# Designing a nanobody against Chitinimonas FliT

Target, the flagellar protein FliT from Chitinimonas: MAVSELAQWQELHVALHKITLALLQLARQEAWDELLEAVPQQQAALQRLESSPVPVGVETELAKQMVALIQETDGANQEVVARLAAWRGEVSTILEEIDQTRVNGKKLVRAYGA

Starting nanobody, numbered sequentially along its chain: QVQLVESGGGSVQAGGSLRLSCAASGSIRSFSTLGWFRQAPGKEREGVAALYLTYKFIYYADSVKGRFTVSLDNAKNTVYLQMNSLKPEDTALYYCAAKSFLFLFFDPPVPKNYWGQGTQVTVSA

Folding the sequences together gives this model.
Amino acid sequence: MAVSELAQWQELHVALHKITLALLQLARQEAWDELLEAVPQQQAALQRLESSPVPVGVETELAKQMVALIQETDGANQEVVARLAAWRGEVSTILEEIDQTRVNGKKLVRAYGA
Amino acid sequence: QVQLVESGGGSVQAGGSLRLSCAASGSIRSFSTLGWFRQAPGKEREGVAALYLTYKFIYYADSVKGRFTVSLDNAKNTVYLQMNSLKPEDTALYYCAAKSFLFLFFDPPVPKNYWGQGTQVTVSA
């Protein structure tokens, strides 16, 4: 693999990591509208990576660094997904409580995550 | 439900080659990572190679780098471990493992780790 292609592959992973951490920060802040607006950026980063060739002959130290980056990216994404799932469950509970306490019928909160 | 089934183990003399197969019962695209692990008698299980499917990277442990190659056949839902220049120290029970990954934020994905039952590789001097 040419040096420029390896550097591009590394940059794609750094970009994916950066956007994934940004999504995590939004999830931890419960900034759900901003998170959902940013999801397409992560999808685009993944798509660019998917079209990249798998590098061969990566030297040992770089390979270990990239594994650590990948594992951090994957862990961050898992936390985003877990927090989003918890928020969806919390919203469902809130809507049920509103329906139970209403006297005159219901007014629904904005549809969650659709 | 995903099942992983390893095959291709056996006995070989040092310097020989074997190819292990790991067949998945479900779509292999649902995994973020597939990997090969091994455990020799009296030793801890160690990672041999990892295929980070979502992240377009293949990692090899130092002890096997240059001798082992991981490959994927999507049509057969099968991961291979080609083992060349085998040494007696490669003798172990070899396991296939997979980690699921759901990218869609609208479904509450629960990452799961899957393990096969293992296939024995014995390398004689």
């Amino acid at each position: 693999m040419a040096v420029s292609e390896l550097a591009q592959w590394q940059e794609l992973h750094v970009a994916l990591h950066k956007i994934t951490l940004a999504l995590l920060q939004l999830a931890r802040q419960e900034a759900w509208d901003e998170l959902l607006e940013a999801v397409p950026q992560q999808q685009a980063a993944l798509q660019r990576l998917e079209s990249s060739p798998v590098p061969v002959g990566v030297e040992t130290e770089l390979a270990k660094q990239m594994v650590a980056l990948i594992q951090e990216t994957d862990g961050a994404n898992q936390e985003v997904v877990a927090r989003l799932a918890a928020w969806r469950g919390e919203v469902s509970t809130i809507l049920e409580e509103i329906d139970q306490t209403r006297v005159n019928g219901k007014k629904l909160v904005r549809a969650y995550g659709a | 439900q995903v099942q992983l089934v390893e095959s291709g183990g056996g006995s070989v003399q040092a310097g020989g080659s074997l190819r292990l197969s790991c067949a998945a019962s479900g779509s292999i695209r649902s995994f973020s990572t597939l990997g090969w692990f091994r455990q020799a008698p009296g030793k801890e299980r160690e990672g041999v190679a990892a295929l980070y499917l979502t992240y377009k990277f293949i990692y090899y442990a130092d002890s096997v780098k240059g001798r082992f190659t991981v490959s994927l056949d999507n049509a057969k839902n099968t991961v291979y471990l080609q083992m060349n220049s085998l040494k007696p120290e490669d003798t172990a029970l070899y396991y296939c493992a997979a980690k699921s990954f759901l990218f869609l934020f609208f479904d509450p994905p629960v990452p799961k780790n899957y393990w096969g039952q293992g296939t024995q590789v014995t390398v004689s001097a």

All structures and outcomes here are computed predictions that no experiment has verified.

## The CDR2 aromatics and the CDR3 loop

Step 1. What does F57I + P108Y do to the nanobody?

Result: It is predicted to diminish binding greatly. In CDR2, binder Phe57 originally nestles among target Trp9, Pro55, Val58, Ala63, Met66, Val67 and Ile70, while Pro108 in CDR3 only grazes target Arg88. Isoleucine may cover the hydrophobic patch less well than a ring, but the variant cannot be placed reliably, and neither edit can be blamed alone.

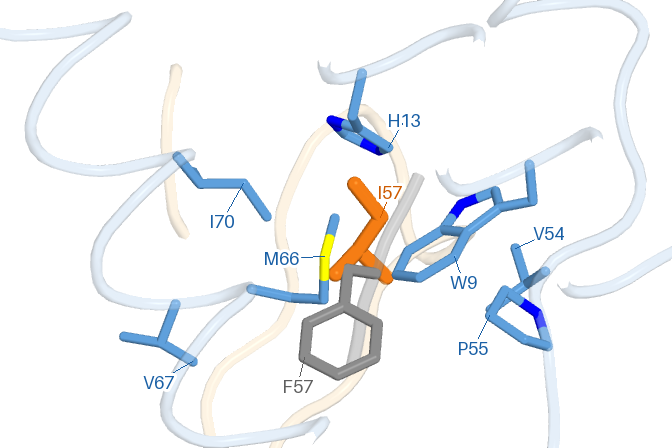
F57I overlaid on the earlier pose, with the old side chain gray, the new one orange, and target residues including Trp9, Val67 and Ile70 blue. These views use one predicted model apiece and draw its polar contacts as dashes; the description keeps to bonds found in a majority of the models.

Step 2. How does F57Y, which adds a hydroxyl to the ring, fare?

Result: The calculation disfavors it, so the starting design stays. The variant's position on the target is uncertain. Binder Phe57 has largely nonpolar surroundings, where a hydroxyl would probably shed water without finding a hydrogen-bond partner.

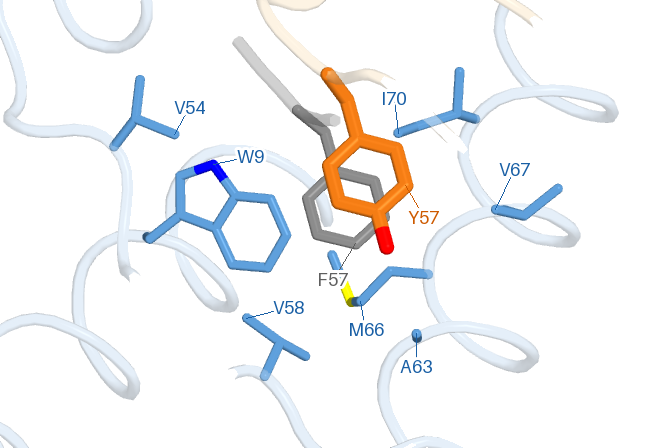
F57Y beside target Trp9, Val58, Ala63, Val67 and Ile70.

Step 3. What follows from Y52F + L102G, in CDR2 and CDR3?

Result: The pair is predicted to boost binding, and both edits are carried forward. Binder Phe52 rests against target Val67 and Ile70 just as tyrosine did, so that contact needs no hydroxyl. Binder Leu102 only brushed target Asn77 and Val81, whereas Gly102 makes a backbone hydrogen bond to Asn77. Glycine may let the loop settle closer, though either edit could account for the gain.

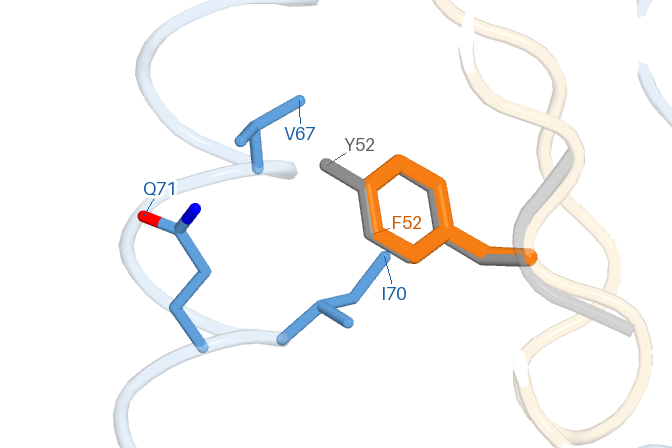
Y52F beside target Val67, Ile70 and Gln71.

Step 4. Does P109A + K112Y, further along CDR3, make a difference?

Result: By the score, it is inferior to the best design so far. Binder Pro109 lightly touched target Val81, while Ala109 has no stable contact, and neither lysine nor tyrosine has one at 112. These contacts hardly explain the loss; a change in loop shape is one possibility.

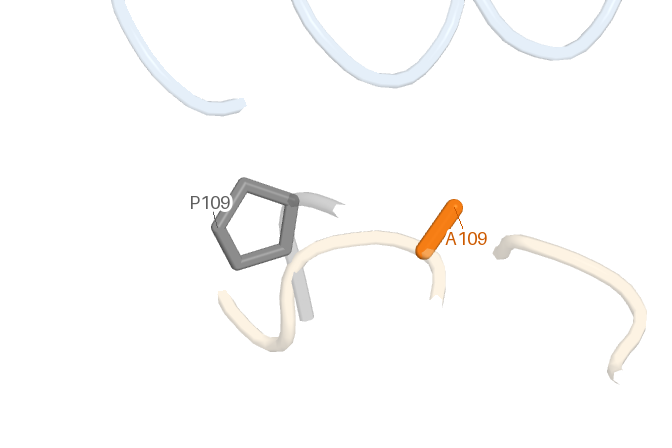
P109A with the old binder overlaid on the new pose and no target residue near enough to draw.

## CDR2 and the hydrophobic patch

Step 5. What is the effect of Y59L + S100R?

Result: The variant is far less likely to bind, by the model. In CDR2, binder Tyr59 lay across target Ala63, Lys64 and Val67, while Ser100 in CDR3 made no lasting contact. No dependable arrangement emerges for the variant. Losing the broad ring could be responsible, as could adding a bulky, charged arginine.

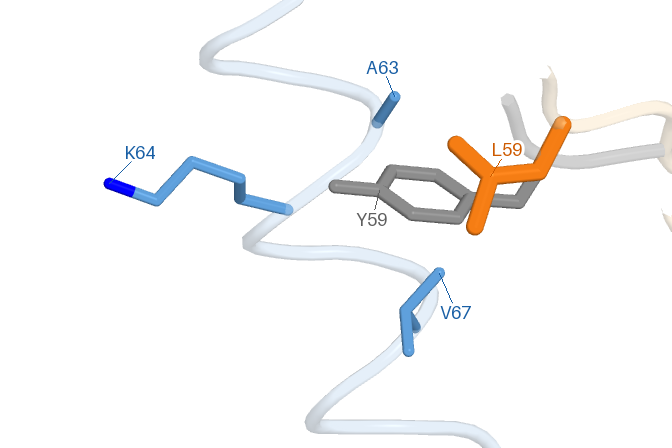
Y59L beside target Ala63, Lys64 and Val67.

Step 6. What happens with F57L, which swaps one hydrophobic side chain for another?

Result: It is disfavored by the calculation. Binder Leu57 still reaches target Trp9 and Ile70 but loses the ring's contacts with Pro55, Val58, Ala63 and Val67. Elsewhere, binder Tyr59 loses target Ala63, binder Phe105 trades target Val39 for Leu46, and binder Lys56 gains a hydrogen bond to the backbone of target Glu50. Hydrophobicity alone seems insufficient: the side chain must also span the pocket.

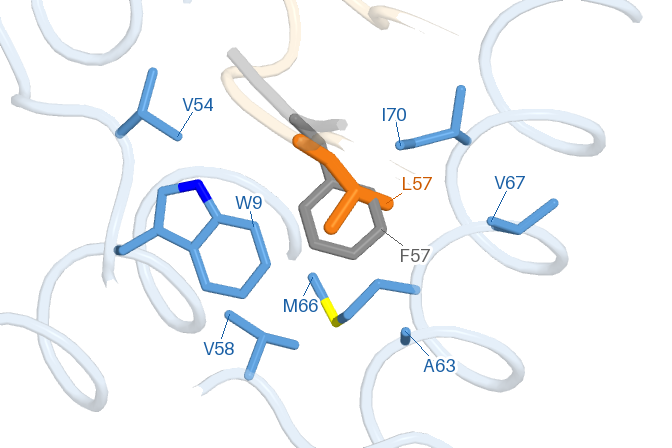
F57L among target Trp9, Val58, Ala63, Val67 and Ile70.

Step 7. How does the design respond to Y55Q in CDR2?

Result: The edit is predicted to diminish binding sharply, and the complex is left poorly defined. Binder Tyr55 sat against target His13, Leu16, Ile70 and Asp74, with a hydrogen bond to Asp74 and a backbone hydrogen bond to His13. Glutamine can also form hydrogen bonds, but probably cannot replace the ring's packing surface.

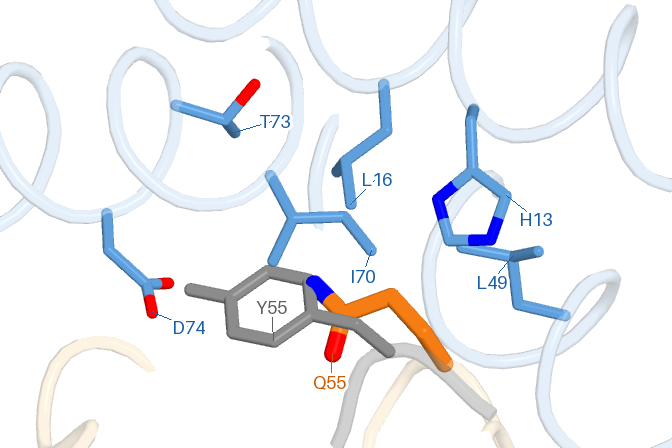
Y55Q beside target His13, Leu16, Ile70 and Asp74.

Step 8. What comes of F57L + Y59G?

Result: This variant is far inferior by the score, with no trustworthy placement. Both binder rings had touched target Ala63 and Val67. Since F57L alone costs less, Y59G appears to add damage, perhaps by removing a packing surface and loosening the backbone.

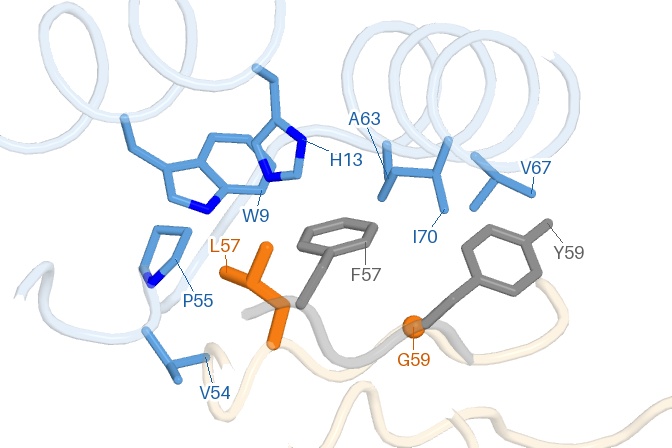
F57L + Y59G overlaid on the earlier pose, near target Trp9, Ala63, Val67 and Ile70.

Step 9. How does T54K + Y59I, both in CDR2, compare with the best design so far?

Result: The calculation strongly disfavors it. Binder Thr54 only skimmed target Leu46 and Leu49, so lysine would bring a charge near nonpolar side chains, while isoleucine replaces the ring beside target Lys64. The new contacts cannot be assigned, and this step does not separate the two edits.

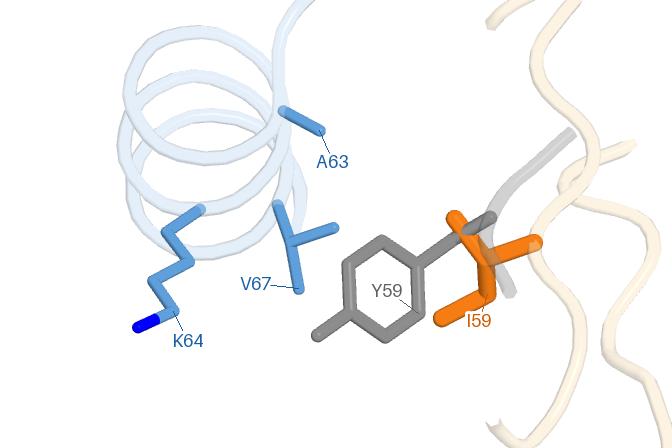
Y59I, from the paired edit, beside target Ala63, Lys64 and Val67.

Step 10. What does Y59I do by itself?

Result: It makes the nanobody much less likely to bind, by the model, so T54K is not needed for a large loss. The binding geometry is again unresolved. Isoleucine is short and branches near the backbone, and it probably cannot lie across target Ala63, Lys64 and Val67 as tyrosine does.

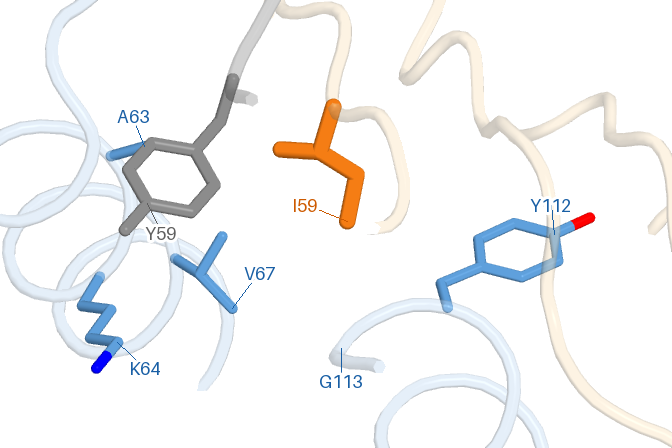
Y59I with target Ala63, Lys64, Val67, Tyr112 and Gly113.

Step 11. How does F57Y fare now that Y52F + L102G is in place?

Result: It is far inferior to the best design so far, by the score. Phenylalanine's fit between target Trp9, Val67 and their neighbors gives way to an uncertain complex. Tyrosine has now lost in two backgrounds, supporting the inference that this pocket has no room or partner for a hydroxyl.

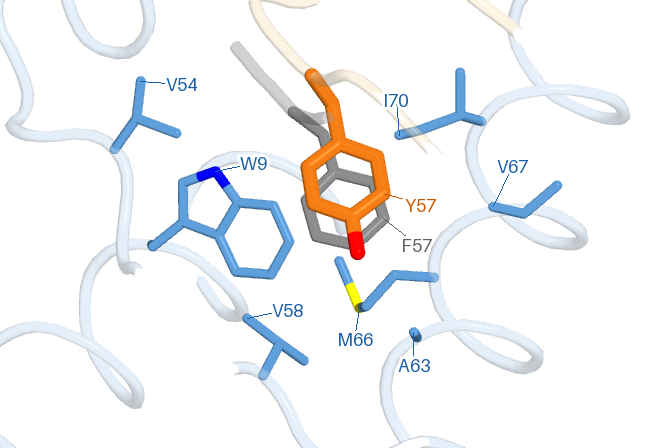
F57Y among target Trp9, Val54, Met66, Val67 and Ile70.

## Hydrogen bonds and packing across CDR2 and CDR3

Step 12. What is the outcome of K56N + G102E?

Result: Together they are predicted to diminish binding severely. In CDR2, binder Lys56 ran along target Leu49, Glu50 and Val54, with a backbone hydrogen bond to Trp9 and a hydrogen bond to the backbone of Ser52. Asparagine may be too short to do the same, and glutamate at 102 may disturb the backbone bond to target Asn77. Without a reliable structure or separate edits, the cause stays open.

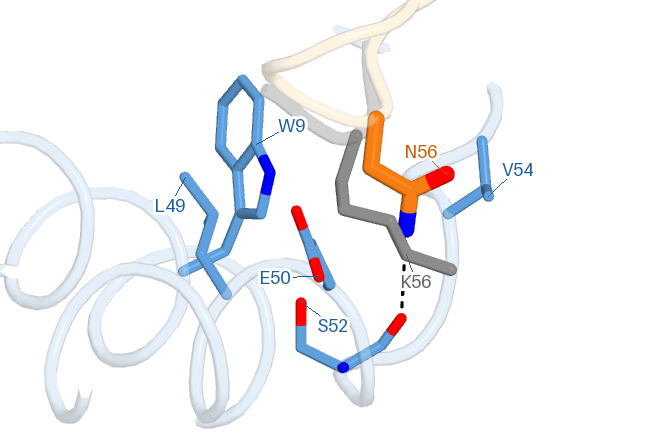
K56N beside target Trp9, Leu49, Glu50, Ser52 and Val54.

Step 13. What about K56Y alone?

Result: The edit is heavily disfavored by the calculation, which finds no convincing fit. Lysine offers a slender, flexible chain for packing and a positive tip suited to backbone carbonyls and nearby target Glu50. Tyrosine, like asparagine, lacks that combination, which may explain the loss.

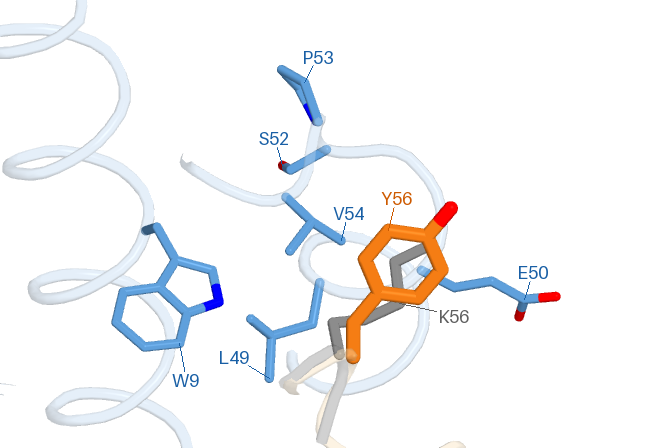
K56Y beside target Trp9, Leu49, Glu50, Ser52 and Val54.

Step 14. Where does Y55T + F103W lead?

Result: By the model, this variant is far less likely to bind, and its orientation is unclear. Threonine removes the binder ring between target His13 and Asp74, while tryptophan enlarges a CDR3 side chain that leaned on target Leu46. Y55Q suggests that losing the ring could be enough, but F103W is not tested alone.

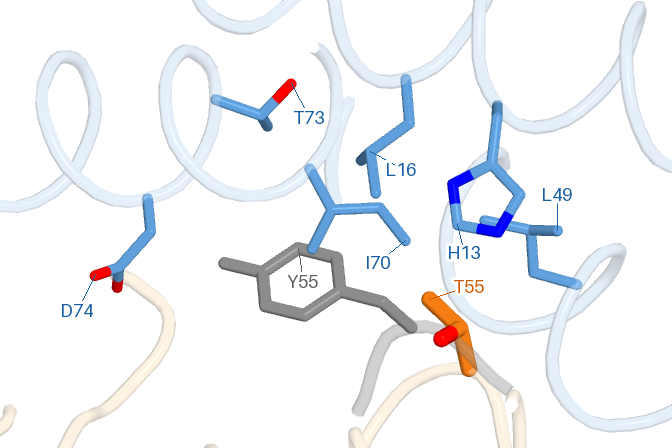
Y55T beside target His13, Leu16, Ile70 and Asp74.

Step 15. What does P108S do in CDR3?

Result: It is predicted to boost binding greatly and is carried forward. Binder Pro108 had only a glancing contact with target Val81, whereas Ser108 makes a backbone hydrogen bond to target Arg88. Binder Lys99 gains a hydrogen bond to target Gln78, binder Lys56 gains one to the backbone of target Glu50, and binder Leu104 now meets target Leu84, although binder Phe105 leaves target Val39. Proline restricts the backbone and lacks an amide hydrogen, so a small, more flexible residue may let the loop seat better along the target helix.

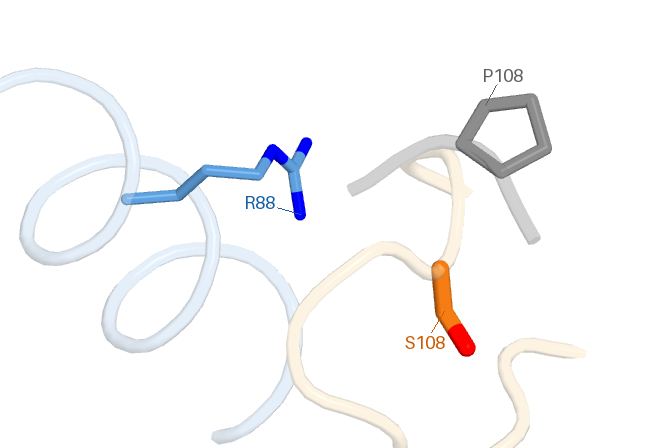
P108S beside target Arg88, with the old binder overlaid on the new pose.

Step 16. What happens when Y55E + F57R puts two charges into CDR2?

Result: The variant is far inferior by the score and has no well-defined docking position. Both binder rings had pressed against target Ile70, with Tyr55 also bonding to target Asp74. Glutamate may repel that aspartate, and arginine would bring charge into a hydrophobic pocket, but their shares of the loss are unknown.

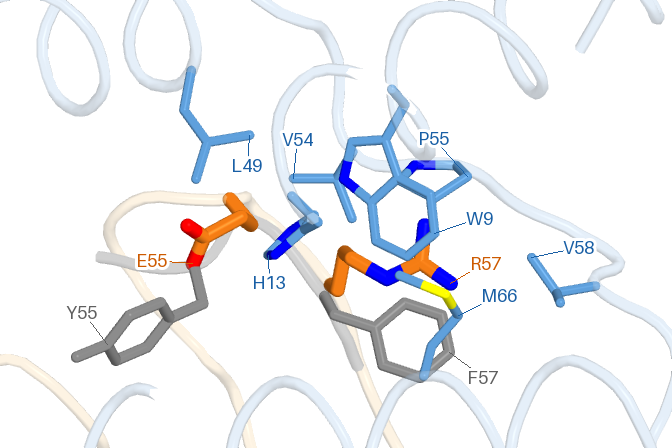
Y55E + F57R overlaid on the earlier pose, near target Trp9, His13, Val54 and Met66.

## The whole interface

The best design overall comes from step 15 and carries Y52F + L102G + P108S. It is far more likely to bind than the starting nanobody, by the model.

Final sequence: QVQLVESGGGSVQAGGSLRLSCAASGSIRSFSTLGWFRQAPGKEREGVAALFLTYKFIYYADSVKGRFTVSLDNAKNTVYLQMNSLKPEDTALYYCAAKSFGFLFFDSPVPKNYWGQGTQVTVSA

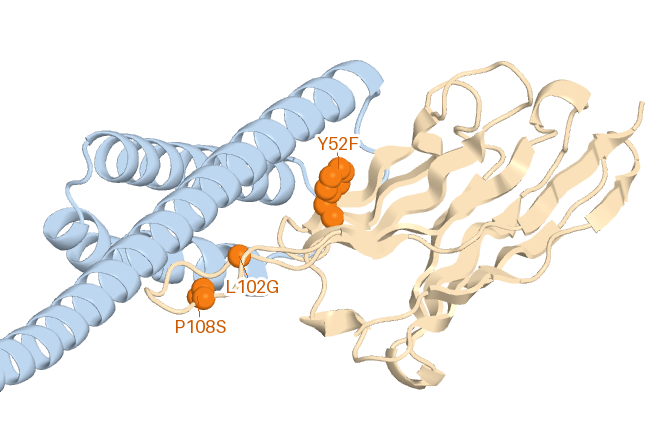
The final complex, with the target pale blue, the binder pale orange and the side chains changed from the start as orange spheres.

The predictions favor an aromatic CDR2 on the target's hydrophobic surface. Binder position 57 suits phenylalanine, which spans the pocket from target Trp9 to Val67. Position 55 suits tyrosine, which both packs and bonds to target Asp74, and position 59 suits a tyrosine lying over target Ala63, Lys64 and Val67. Between the rings, a long, flexible lysine is preferred at 56. Phenylalanine at 52 maintains the packing on target Val67 and Ile70.

In CDR3, the predictions favor small residues that allow backbone hydrogen bonds: serine at 108 for target Arg88, and glycine at 102 for target Asn77, though the latter's gain is seen only alongside Y52F. Binder Leu104 and Phe106 add hydrophobic packing, while binder Lys99 and framework Asp62 form salt bridges with target Asp74 and Lys64, respectively.

The changes to avoid, by these predictions, are replacing the rings at binder positions 55, 57 and 59 with smaller or charged side chains, adding a hydroxyl at 57, and giving up the lysine at 56.